Mutating an antibody Fv against Endonuclease V

The target is Endonuclease V, with this sequence: MNIFHFDTNPAKSAQYHCDKHVVKMCVEYCQILSTVSRLNGCDQEILYKATHKNHPCVVWAMQSRQNYEFLLDLVIELFGEYTYRYGKVHASSRVIPALIDNISKIPLGANKLTPFVAVMPGRILHTNVINEYRSLYKNEKAHMAKWTGRGIPFFMK

The starting binder is an antibody Fv: VH: EVQLVESGGGLVQPGGSLRLSCAASGFSISNSYIHWVRQAPGKGLEWVASIDLDISTTSYADSVKGRFTISADTSKNTAYLQMNSLRAEDTAVYYCARDPFTYDDDGTLTITPFAYWGQGTLVTVSS VL: DIQMTQSPSSLSASVGDRVTITCRASQSIYFFLAWYQQKPGKAPKLLIYSSNLLASGVPSRFSGSRSGTDFTLTISSLQPEDFATYYCQQQLFPPYTFGQGTKVEIK

Co-folded model of the target and the binder:
Amino acid sequence: MNIFHFDTNPAKSAQYHCDKHVVKMCVEYCQILSTVSRLNGCDQEILYKATHKNHPCVVWAMQSRQNYEFLLDLVIELFGEYTYRYGKVHASSRVIPALIDNISKIPLGANKLTPFVAVMPGRILHTNVINEYRSLYKNEKAHMAKWTGRGIPFFMK
Amino acid sequence: EVQLVESGGGLVQPGGSLRLSCAASGFSISNSYIHWVRQAPGKGLEWVASIDLDISTTSYADSVKGRFTISADTSKNTAYLQMNSLRAEDTAVYYCARDPFTYDDDGTLTITPFAYWGQGTLVTVSS
Amino acid sequence: DIQMTQSPSSLSASVGDRVTITCRASQSIYFFLAWYQQKPGKAPKLLIYSSNLLASGVPSRFSGSRSGTDFTLTISSLQPEDFATYYCQQQLFPPYTFGQGTKVEIK
Repeated sequence: MNIFHFDTNPAKSAQYHCDKHVVKMCVEYCQILSTVSRLNGCDQEILYKATHKNHPCVVWAMQSRQNYEFLLDLVIELFGEYTYRYGKVHASSRVIPALIDNISKIPLGANKLTPFVAVMPGRILHTNVINEYRSLYKNEKAHMAKWTGRGIPFFMK
Repeated sequence: EVQLVESGGGLVQPGGSLRLSCAASGFSISNSYIHWVRQAPGKGLEWVASIDLDISTTSYADSVKGRFTISADTSKNTAYLQMNSLRAEDTAVYYCARDPFTYDDDGTLTITPFAYWGQGTLVTVSS
Repeated sequence: DIQMTQSPSSLSASVGDRVTITCRASQSIYFFLAWYQQKPGKAPKLLIYSSNLLASGVPSRFSGSRSGTDFTLTISSLQPEDFATYYCQQQLFPPYTFGQGTKVEIK
């Protein structure tokens, strides 16, 4: 489970997700947001079941309303990427109305966007997270990653 | 062939009731969103109600809440709109519409919102 | 509720003209916008969904675009069968409101 923070702008970050991650992370980001919603008393049937409550990505999303909103913006942009690259609408987008309705139920918490988290094998990082995920792609995904209908991200060169 | 056919419209007095039917053929409604959209004579389109038949969740426009009930009978492959306490402003052609779900090549479930429409059925609420 | 404001409410055009219809959302709806064509006595027909995707069987002369909360339907070269009323609809969350419609008439 990861939140692939490739940029501070959610639209840019979504565009940098490779094809396989566009498909996979549409579901996983909705699962994180659904877990945060359910931990705050939301119970809409469309929400995914709460899972991985202690995972660093869920913990990060719980830290503030702004973190929840950031991830929500990111997943909405990622659904847009799925549509752009595949010419279809991902059915997990049905969860979005409930997630938007739930914003007011998410505590303000730290009342700001808090530092991102990177989850790597054997370590958890709270600094330099964008560069860590960009490096992961460059060093470990370059031979398999594709961006249908887009140029390769600048950090892959 | 995929079809939606509405029926049950007609002339009704204010305060009366009607039940509209949306009969589906060529697909199962059990994996669909079904919507009702109405159009008053000479006017634009107005969304009325929706049902997600996967999780049995419904939503309604404020103008019809408490008076209209959307439902479905999957064994008859038919959706319904029960309309109670009808008013003159409910006079319209009523369409049903469907969001089909399909699987992509990679096994991802996809949706096309409001992709199929029936021909409509006229409801007239008049003294 | 999200209001959808279409303009113009009507226009006159000749076959071969480029036609542009706009729709403004009262708040962000991201890309969750559809366009429909409706002819007299007929049900609406889906033209565009997700702001810029052509529905199956829709001619390539139709296109959609988005700039923020402003959405545009373009017909690059109007054909005789395109004289109809066009509606936008937001599809982000209920109520799934429609614009008031744009009637495209023959000049």

The site combines a helical surface of the target, including I76, F79, Y82, A91, R94, P97 and I100, with the loop from G87 to H90 and another loop at E45 and I46. Binder residues carry the label VH or VL and are numbered sequentially along each chain; residues without a label belong to the target. VH CDR-H3 pairs its backbone with V89 and A91, while VH D52 and VH D54 form salt bridges with R94, and VH D104 with K88. VL lays mostly aromatic and aliphatic side chains against the helices. All structures and binding changes described here are computed predictions, not experimental observations.

The first mutant is VH L109→A. The leucine rests against A91 and shares a backbone hydrogen bond with it. Predicted binding is reduced relative to the starting design. Alanine keeps the hydrogen bond but loses the packing, which suggests that the side chain adds something to the backbone pairing.

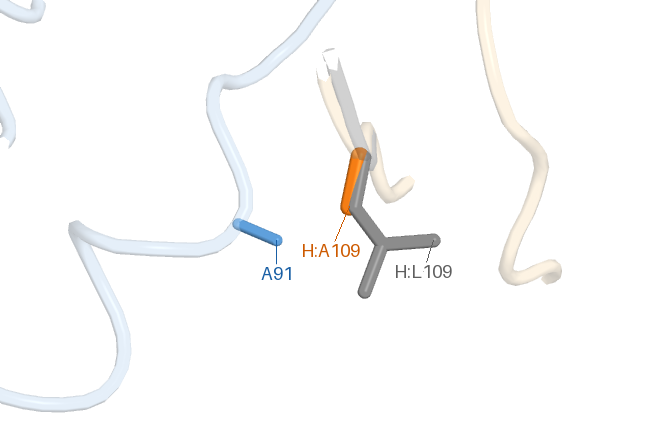
VH L109→A beside target A91, with the old side chain in gray, the new one in orange and target residues in blue. Dashes in these pictures mark polar contacts in a single prediction; some don't hold up in repeat predictions, and the text doesn't count them.

The mutant VH T108→R/VH T110→S changes two threonines in CDR-H3. VH T108 contacts Y82 and H90, and VH T110 contacts Y82, K88 and V89. The pair scores far below the starting design. The model finds no reliable placement for this binder, so contacts cannot explain the loss, and neither mutation can be blamed alone.

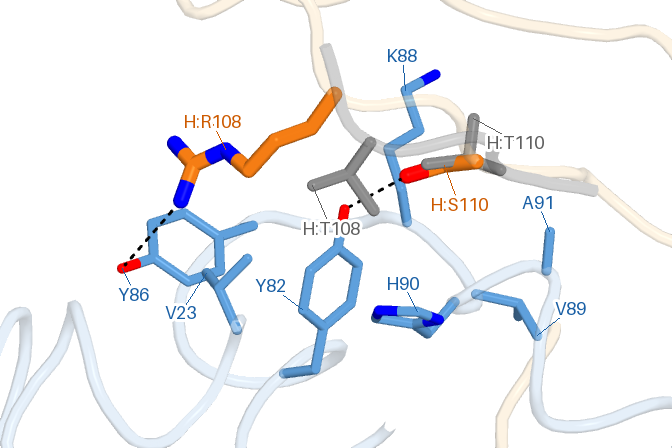
VH T108→R/VH T110→S, with target residues including Y82, K88, V89 and H90.

In VH T108→Y/VL F32→V, the threonine beside Y82 and H90 changes along with a CDR-L1 phenylalanine that lies against I76 and I96. The predicted effect is negative, and the starting design stays. The tyrosine touches V23 and H90 but not Y82, the valine makes no lasting contact, and VL Y30 gains packing on D73. Valine may be too short to reach the isoleucines, although the tyrosine could also contribute to the loss.

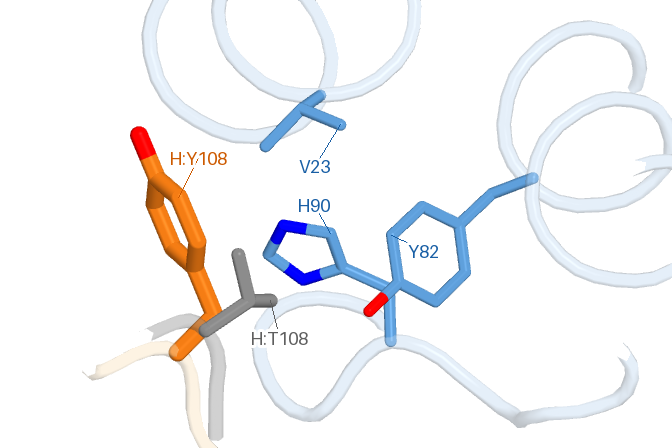
VH T108→Y among target V23, Y82 and H90.

VH T110→I replaces the threonine that sits against Y82, K88 and V89. Predicted binding is improved, and this mutant becomes the best design so far. Isoleucine touches the same residues. It is β-branched like threonine but has an ethyl group in place of the hydroxyl, which probably better suits a surface made of an aromatic ring, a valine and the hydrocarbon stem of a lysine.

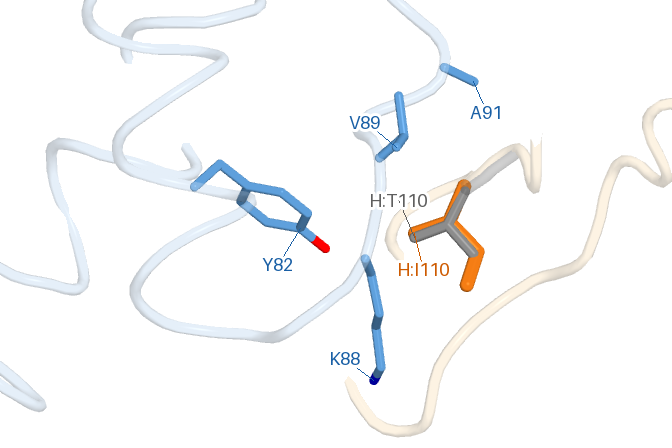
VH T110→I with target Y82, K88, V89 and A91.

On this background, VL Y49→F removes the hydroxyl from a framework tyrosine that contacts V89 and hydrogen-bonds to the backbone of G87. Predicted binding is essentially unchanged, and tyrosine is retained. Phenylalanine still meets V89, but the hydrogen bond disappears, as do the contacts of VL F32 with I76 and VL P94 with P97. The hydroxyl seems to add little, perhaps because water can satisfy the backbone about as well.

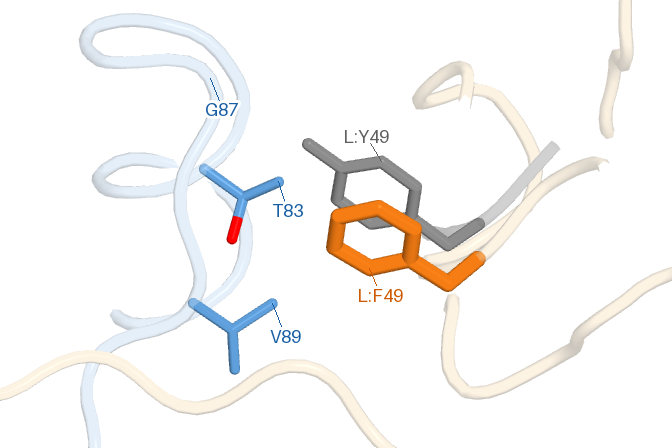
VL Y49→F near target T83, G87 and V89.

VL Y30→H alters a CDR-L1 tyrosine that lies along D73, I76 and E77 and hydrogen-bonds to D73. The mutant ranks worse than the best design so far. Histidine keeps the I76 contact and forms a hydrogen bond to E77, but it no longer reaches D73. A plausible reading is that the new bond does not compensate for a smaller, more polar ring covering less of the surface.

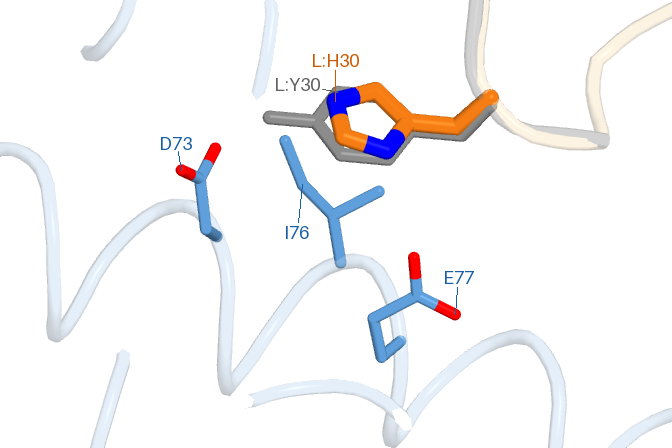
VL Y30→H alongside target D73, I76 and E77.

VH L109→Y puts an aromatic ring in place of the leucine that contacts A91. This mutation is expected to hurt greatly. Both the backbone hydrogen bond and the packing on A91 persist, so the contacts do not explain the drop. Since alanine also fares worse, the position may need a side chain of about leucine's size and shape.

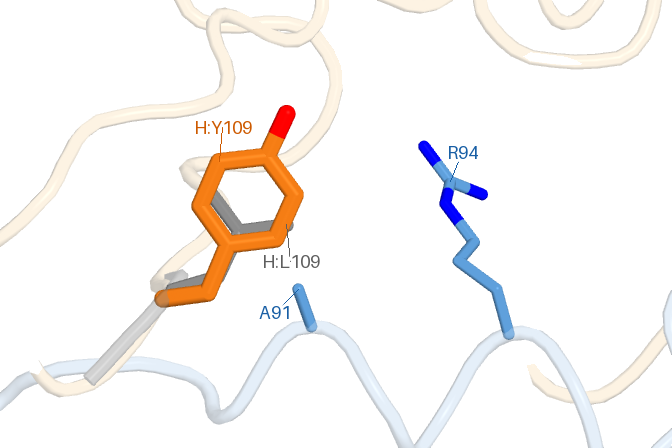
VH L109→Y with target A91 and R94.

The mutant VH S56→G/VL P94→E changes a CDR-H2 serine with no stable target contact and a CDR-L3 proline that touches P97. It scores above the best design so far, and both mutations are carried forward. Neither new residue holds a contact with the target, but the surroundings shift. VH T57 now meets E45, VL F32 moves from I76 to S93, VL L92 gains P97, and VL Y30 loses its hydrogen bond to D73. Adding glycine and removing proline both loosen a backbone, so the loops may settle more comfortably, though the contributions cannot be separated.

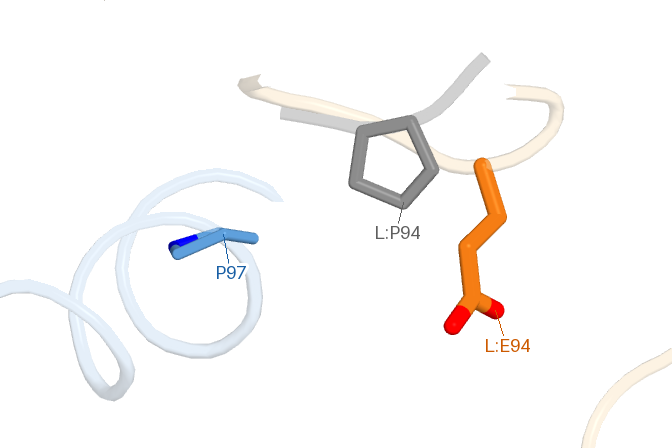
VL P94→E beside target P97.

VL F93→Y adds a hydroxyl to the CDR-L3 phenylalanine resting on P97 and I100. The predicted effect is strongly negative. Tyrosine keeps P97 but loses I100. The newly gained contacts of VH T57, VL F32 and VL L92 also vanish, while the bond from VL Y30 to D73 returns. The hydroxyl may be poorly accommodated at this nonpolar patch, displacing the ring and its neighbors.

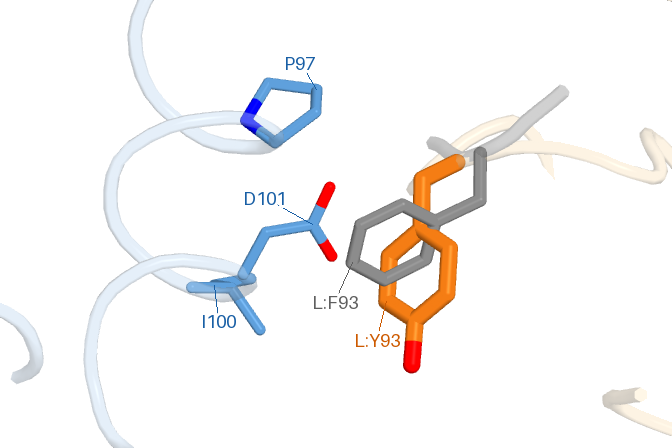
VL F93→Y near target P97, I100 and D101.

VH L109→W/VL L92→Y enlarges two leucines, the first against A91 and the second, in CDR-L3, against P97 and I100. The mutant ranks far worse than the best design so far. Its modelled complex is too uncertain for contacts to be read. Crowding is a reasonable guess, consistent with the result for tyrosine at VH 109, but either mutation could be responsible.

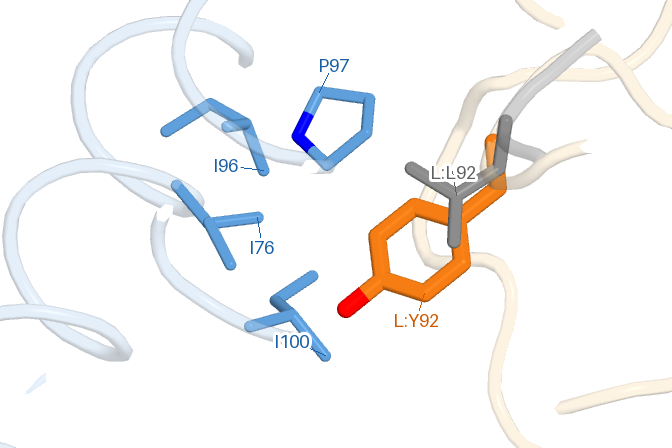
VL L92→Y with target I76, I96, P97 and I100.

In VH T108→N/VL F93→I, the residues replaced are the threonine on Y82 and H90 and the phenylalanine on P97 and I100. Predicted binding is sharply reduced. Asparagine only grazes V23, Y82 and H90, whereas isoleucine still reaches P97 and I100. The surrounding contacts shift just as they do with VL F93→Y. Looser packing at VH 108 and the loss of a flat ring at VL 93 may both matter.

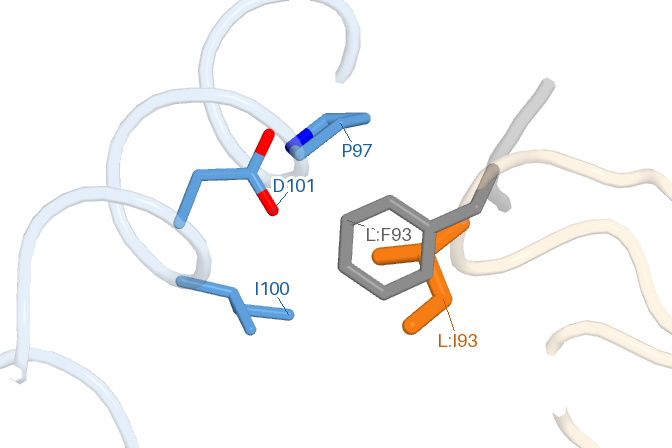
VL F93→I beside target P97, I100 and D101.

VL L92→V shortens the leucine that contacts P97 and I100. This mutant scores far below the best design so far. Valine loses I100 and scarcely reaches P97. Because both side chains are hydrophobic, the likely difference is geometry: leucine branches one carbon farther from the backbone and can span the gap to the helix.

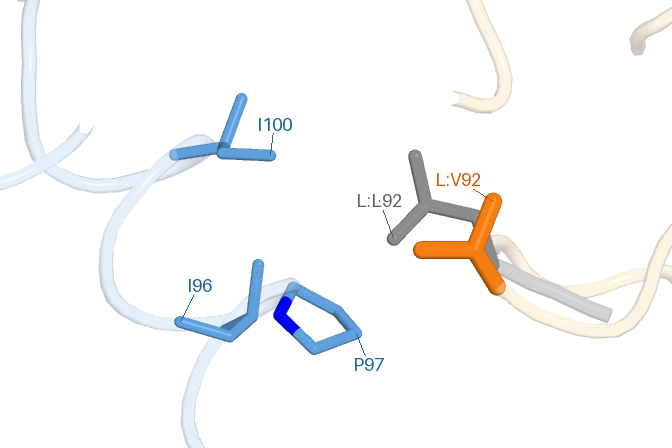
VL L92→V with target I96, P97 and I100.

VL S51→A changes a CDR-L2 serine that has no persistent contact with the target. The predicted effect is about neutral, so serine stays. Alanine does not engage the target either, which probably explains why the hydroxyl matters so little.

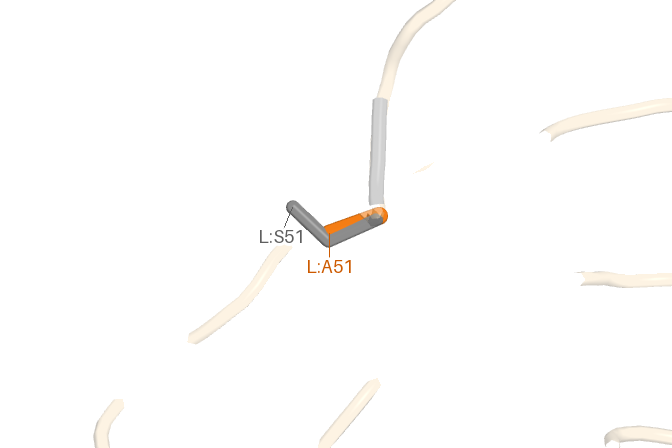
VL S51→A, with no target residue close enough to be drawn.

VH I111→M/VL L92→W alters both CDR3 loops. VH I111 pairs its backbone with V89 and lies against V89, A91 and R94, while VL L92 contacts P97 and I100. The combination is expected to hurt severely. No dependable bound arrangement emerges, so the cause remains open. Methionine may support the extended backbone less well than isoleucine, or tryptophan may be too bulky.

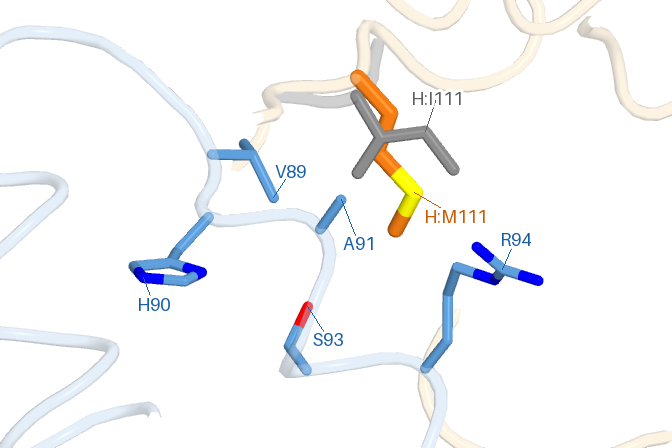
VH I111→M among target V89, H90, A91, S93 and R94.

VH Y33→L replaces a CDR-H1 tyrosine that leans on R94. The mutant ranks better and becomes the best design so far. Leucine only brushes R94, but VH F101 gains a contact with A91, and the salt bridges to R94 remain. The smaller side chain may give VH F101 room to settle against the target, outweighing the direct contact that is given up.

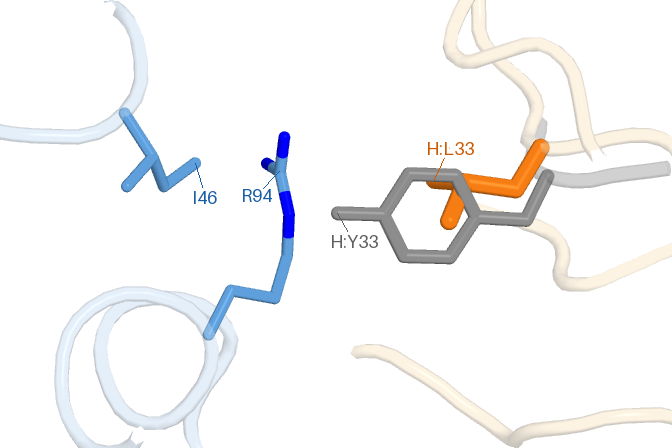
VH Y33→L near target I46 and R94.

The best design overall carries VH Y33→L/VH S56→G/VH T110→I/VL P94→E. It ranks far better than the starting design, and its interface is predicted with confidence. Its sequence is: VH: EVQLVESGGGLVQPGGSLRLSCAASGFSISNSLIHWVRQAPGKGLEWVASIDLDIGTTSYADSVKGRFTISADTSKNTAYLQMNSLRAEDTAVYYCARDPFTYDDDGTLIITPFAYWGQGTLVTVSS VL: DIQMTQSPSSLSASVGDRVTITCRASQSIYFFLAWYQQKPGKAPKLLIYSSNLLASGVPSRFSGSRSGTDFTLTISSLQPEDFATYYCQQQLFEPYTFGQGTKVEIK

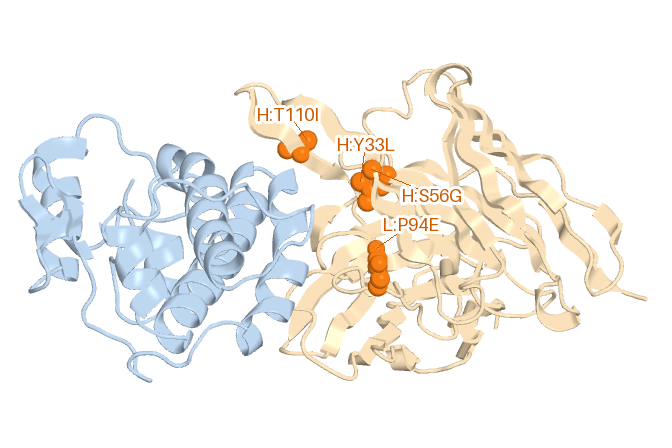
The final complex, with the target in pale blue, the binder in pale orange and the side chains that differ from the start as orange spheres.

Against this target, the predictions favor a CDR-H3 that pairs its backbone with V89 and A91 and presents branched, nonpolar side chains at VH L109, VH I110 and VH I111. On the P97 and I100 patch they favor leucine at VL 92 and phenylalanine at VL 93. Tyrosine is preferred to histidine at VL 30, and leucine to tyrosine at VH 33, while VL 49 accepts tyrosine or phenylalanine. VH G56 and VL E94 are favored as a pair. The acidic VH D52, VH D54 and VH D104 complement R94 and K88 in the model, although no mutant tests them.

The predictions argue against shortening VH L109 or VL L92, placing tyrosine at VH 109, or adding a hydroxyl to VL F93. Replacements of VH T108, VH I111 or VL F32, and large aromatic rings at VL 92, also look unfavorable, but that evidence comes only from double mutants. Overall, the modelled interface favors nonpolar side chains closely matched in shape to the target over added bulk.